Designing a minibinder against D-ribose pyranase

The target was D-ribose pyranase from Pasteurellaceae.

Target sequence: MKKTTILNAQLSHVIATMGHTDGLTICDAGLPIPTEQHCIDLALTKGIPDFLSVLQAVSSELFIEKIVLAEEIKNINPQIEQQLLMVIQQIEVQQKNTIKIEYIPHNEFKHQSNQAKAVVRTGECSPYANVILYSGVPF

Starting binder sequence: QSFEEELQEMKREGYRIILKLFFLIRRLEENGGSEEDIKMAKKLRKEVMEFVRKITEALERINQ

All structures and binding effects here were computed, not measured, and may be mistaken.

The first variant combined R12Q, Y15I, F22Y and M49R. On the binder's first helix, R12 had no steady contact, Y15 lay against target M86, Q89, Q90 and V93, and F22 against target L85 and I101. On its second helix, M49 touched target E92 and V93. Swapping these in gave a weaker predicted binder, so the start remained the working design. R49 paired with E92 and hydrogen-bonded to target T98, but left V93, while I15 lost Q89. Those losses may have outweighed the gains.

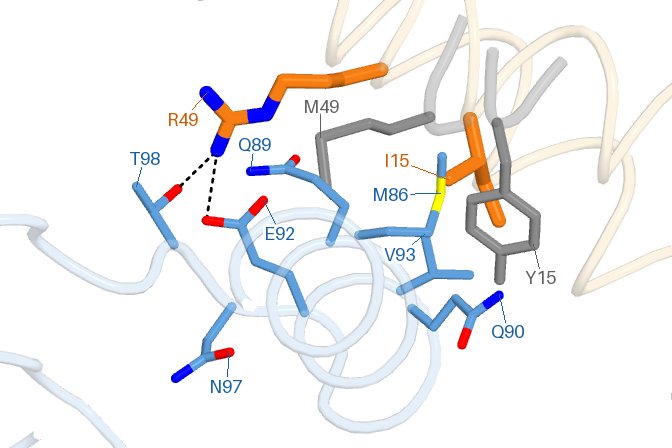
Y15I and M49R near target Q89, E92 and T98, with old side chains gray, new ones orange and target residues blue. These views use one predicted model apiece and draw its polar contacts as dashes; the text goes by what most predictions agree on, which may be fewer bonds.

Next came F23Y, R26Q, E30Y and R53Q. Binder F23 touched target L85, R26 and E30 formed salt bridges with target E81 and K74 respectively, and R53 rested on target K96. With these in place, the binder was predicted to underperform the working design. Y23 and Q53 added contacts, but both salt bridges vanished, a likely cost.

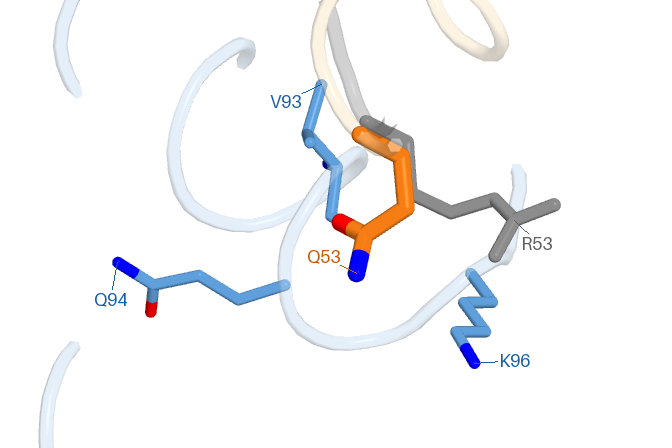
R53Q beside target V93, Q94 and K96.

I18Y, R26Y, R45Q and M49K changed binder residues touching target Q89 (I18), E81 (R26) and E92 (R45 and M49). When they were made, predicted binding went down sharply. No reliable pose emerged, though removing the arginines that paired with both glutamates plausibly contributed.

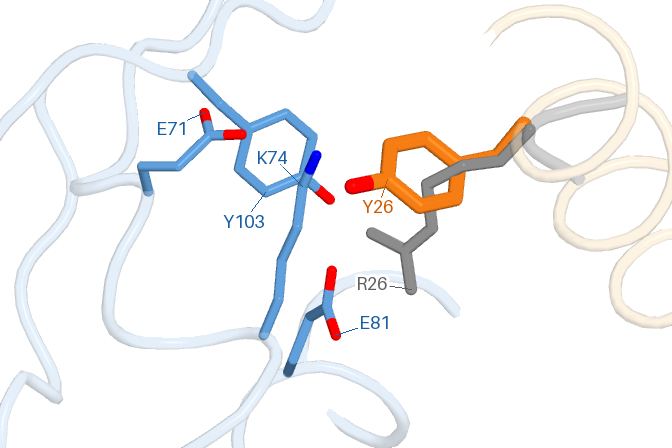
R26Y overlaid on the earlier pose, near target K74, E81 and Y103.

Y15H, F22S and R45T replaced the binder's rings on target M86 and L85 and its salt bridge to E92. For this variant, predicted binding was much lower. Its placement was uncertain, but a small, polar serine would probably cover L85 and I101 poorly.

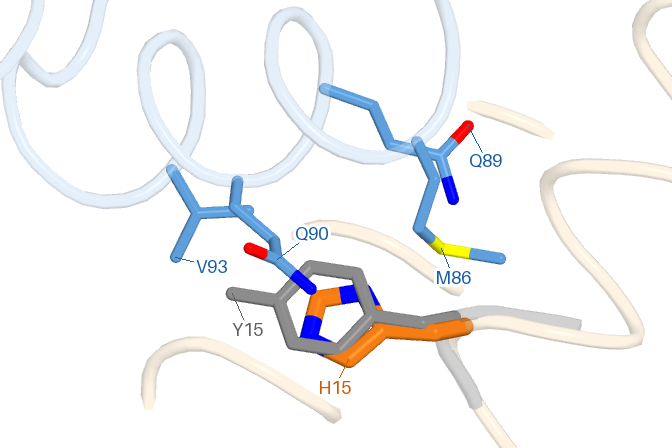
Y15H overlaid on the earlier pose, near target M86, Q89, Q90 and V93.

Y15F and F22M altered the same rings, while K46H changed a binder residue without a steady partner. Predicted binding under these substitutions was severely impaired. No dependable pose explained why, although methionine may have been a poor replacement for the flat ring at 22.

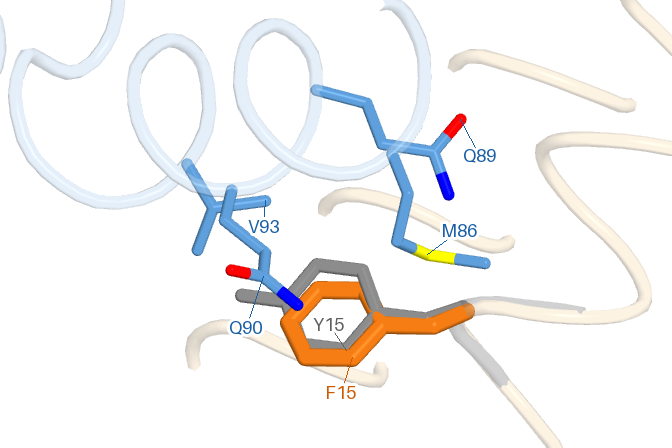
Y15F overlaid on the earlier pose, near target M86, Q89, Q90 and V93.

Y15N, R26A and K46R again changed the tyrosine on target M86, the arginine paired with target E81 and the unengaged lysine. Introducing them brought a steep decline in predicted binding. The binder could not be placed confidently, perhaps because it had surrendered both nonpolar surface and a charge pair.

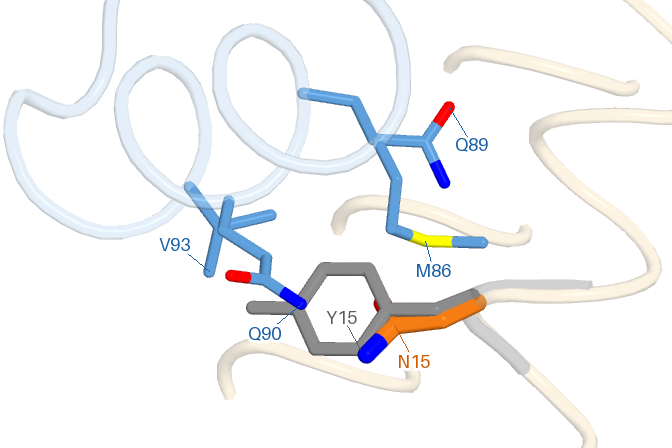
Y15N overlaid on the earlier pose, near target M86, Q89, Q90 and V93.

Another variant joined I18M, F22Y, M49R and R53H, at sites touching target Q89, L85 and I101, E92 and V93, and K96, respectively. Swapping these in gave a stronger predicted binder, which became the working design. M18 reached V93, and Y22 hydrogen-bonded to target Y103. R49 stretched along the target's helix end and loop, bonding to the N97 backbone and T98, while H53 bonded to the V93 backbone. Since F22Y and M49R also appeared in the first variant, their value probably depended on the accompanying residues.

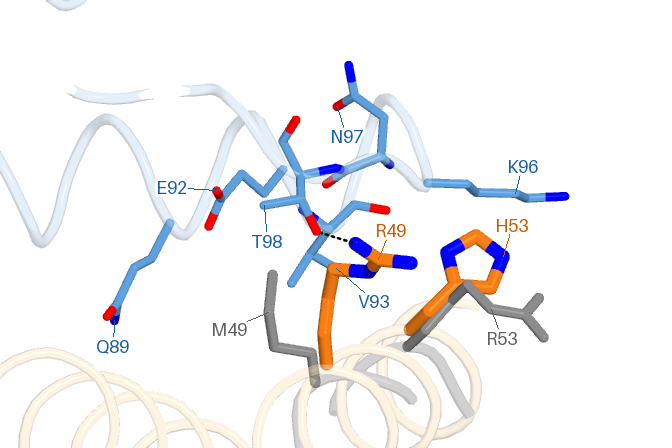
M49R and R53H beside target E92, V93, K96, N97 and T98.

L19G, V52L and T56H followed. Binder L19 lay across target Q82, L85, M86 and Q89, V52 touched target V93, and T56 grazed it. With these in place, the binder was predicted to fall far short of the working design. L52 and H56 both met V93, but G19 merely brushed Q89. Glycine probably left a gap and loosened the helix.

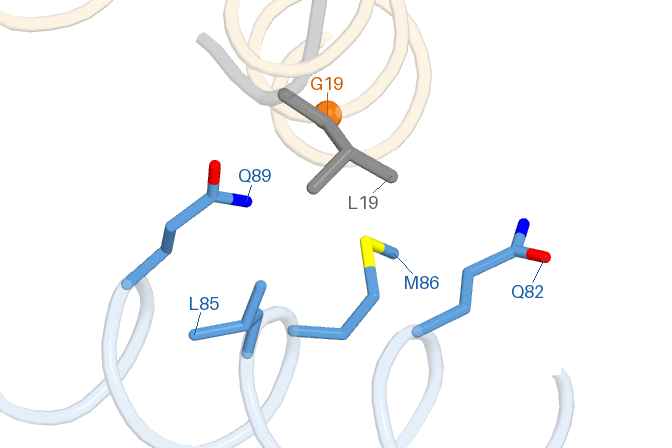
L19G facing target Q82, L85, M86 and Q89.

Y15I returned with E36A and R45K. Binder Y15 still lay on the target helix, E36 had no steady partner, and R45 bonded to target Q89 and E92. When these were made, predicted binding stayed about level, and the working design was kept. K45 preserved both bonds, and I15 retained M86 and Q90, suggesting that the tyrosine ring was dispensable here.

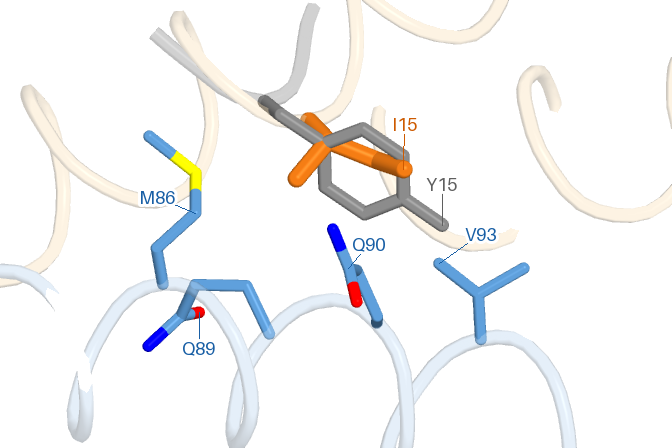
Y15I beside target M86, Q89, Q90 and V93.

L19E, R45I, R49I and V52P changed the binder's leucine on target L85, its arginines around E92 and its valine on V93. For this set, predicted binding was far lower. No trustworthy pose resulted. Charge against a nonpolar patch, lost hydrogen bonds and a helix-breaking proline could each have contributed.

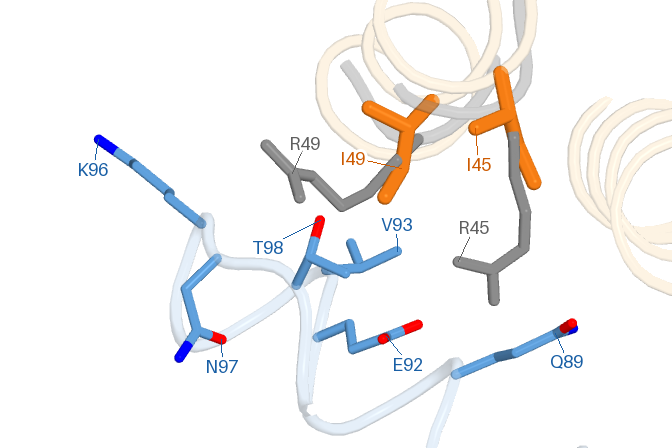
R49I and R45I overlaid on the earlier pose, near target Q89, E92 and T98.

M18Q, R45E and R49A replaced the binder's methionine on target Q89 and V93 and the same arginines. Predicted binding under them was heavily impaired. The pose was unresolved, but E45 might have repelled target E92, and alanine could hardly reach the loop.

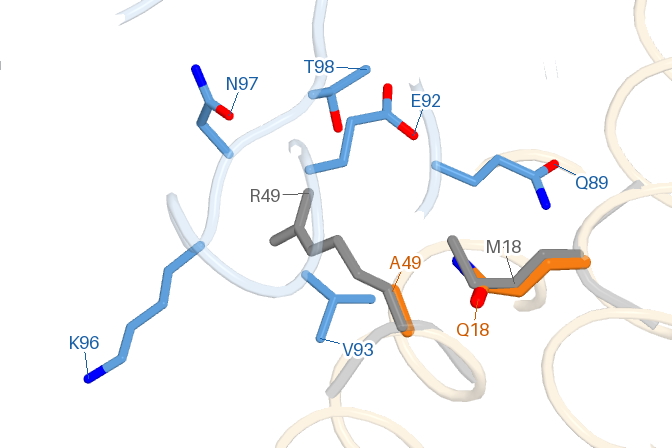
R49A and M18Q overlaid on the earlier pose, near target Q89, E92, V93 and T98.

Y15H, M18T and H53T altered binder residues that all met target V93. Introducing them brought a decline in predicted binding. H15 kept most of the tyrosine's contacts, but T18 lost V93 and T53 lost the backbone hydrogen bond, so the threonines were probably too short.

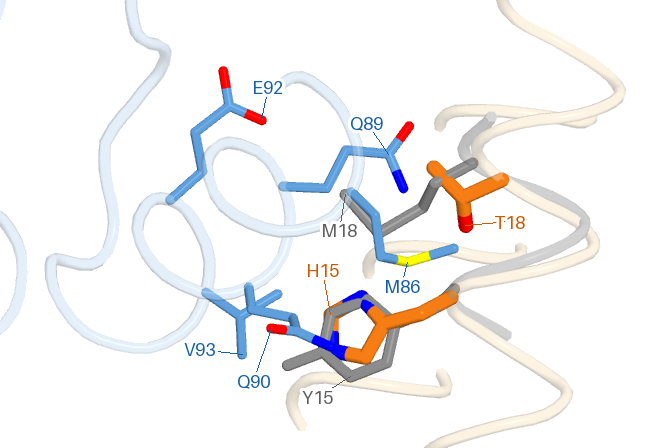
Y15H and M18T near target M86, Q89, Q90 and V93.

M18Y, Y22I, F23M and R45N changed the binder's methionine on target Q89, its rings on L85 and its partner for E92. Swapping these in gave a much weaker predicted binder. Without a credible pose the cause was unclear, though every variant lacking a ring at 22 had fared similarly.

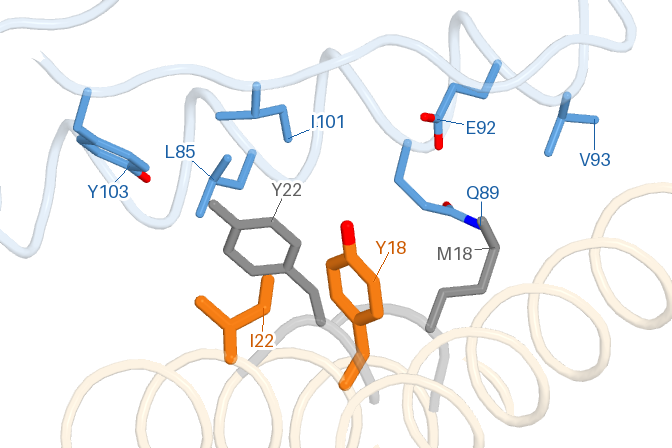
Y22I and M18Y near target L85, Q89, V93, I101 and Y103.

Y15F, R26I and R49L altered the tyrosine on target M86, the arginine bonding to target E81 and Y103, and the arginine bonding to target N97 and T98. With these in place, the binder was predicted to trail the working design badly. F15 kept the tyrosine's contacts, but I26 had no steady partner and L49 made no hydrogen bonds, pointing to the missing arginines.

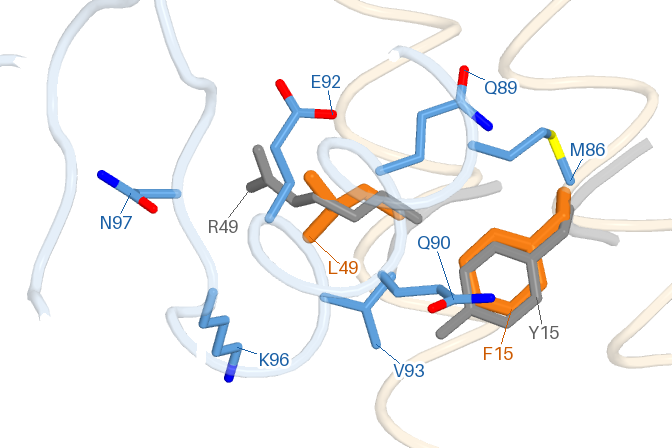
R49L and Y15F near target M86, Q89, E92, V93 and K96.

M18A, L19K and R49Q changed binder residues lying on target Q89, on L85 and M86, and along the K96 loop. When they were made, predicted binding dropped steeply. The pose shifted, with A18 just grazing Q89, K19 retaining only L85, and Q49 bonding to E92 instead of the loop. Thinner packing probably let the binder slide.

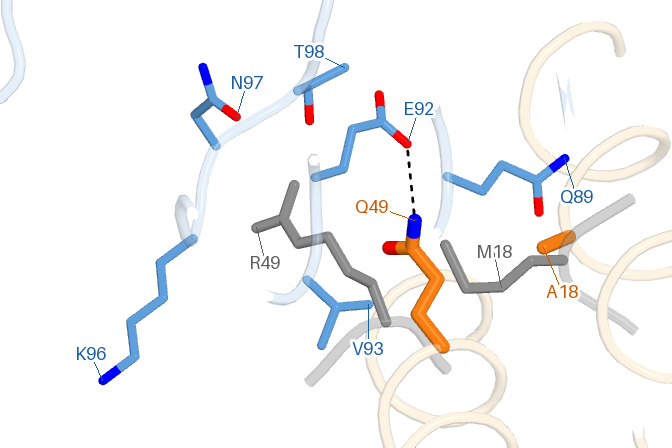
R49Q and M18A near target Q89, E92, V93, N97 and T98.

Y15I was then combined with E50D and T56L. Binder Y15 covered target M86, Q89, Q90 and V93, E50 had no steady contact, and T56 skimmed V93. For this combination, predicted binding was higher, and it became the working design. I15 held M86 and Q90, D50 brushed target K96, and L56 settled against target Q94. Because the previous Y15I variant had only broken even, the leucine's added packing was a plausible source of the gain, though it was never tested alone.

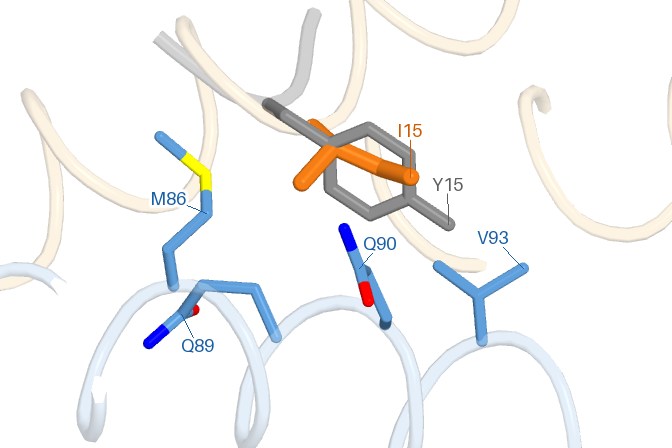
Y15I facing target M86, Q89, Q90 and V93.

That design was the best overall, predicted to bind far better than the start, with a confidently modelled interface. It carried Y15I, I18M, F22Y, M49R, E50D, R53H and T56L.

Final binder sequence: QSFEEELQEMKREGIRIMLKLYFLIRRLEENGGSEEDIKMAKKLRKEVRDFVHKILEALERINQ

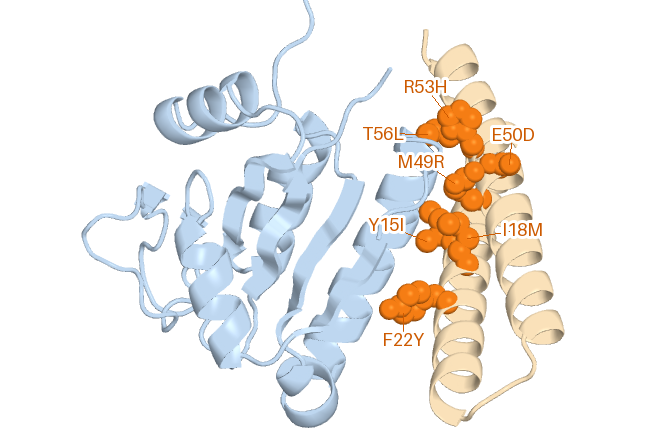
The final complex, with the target pale blue, the binder pale orange and side chains changed from the start as orange spheres.

The predictions favored nonpolar cover for target L85, M86, V93 and I101, supplied by binder M18, L19, V52 and aromatic rings at 22 and 23. Position 15 accepted tyrosine or isoleucine, and leucine suited 56. Around that core, they favored binder R26 for target E81, E30 for K74, arginine or lysine at 45 for E92, and R49 and H53 for hydrogen bonds near the end of the target helix. They disfavored variants that shrank or charged 19, removed the ring at 22, put proline in the second helix, or stripped the positive charge from 26, 45 or 49. Since substitutions always came in groups, each preference remained an inference.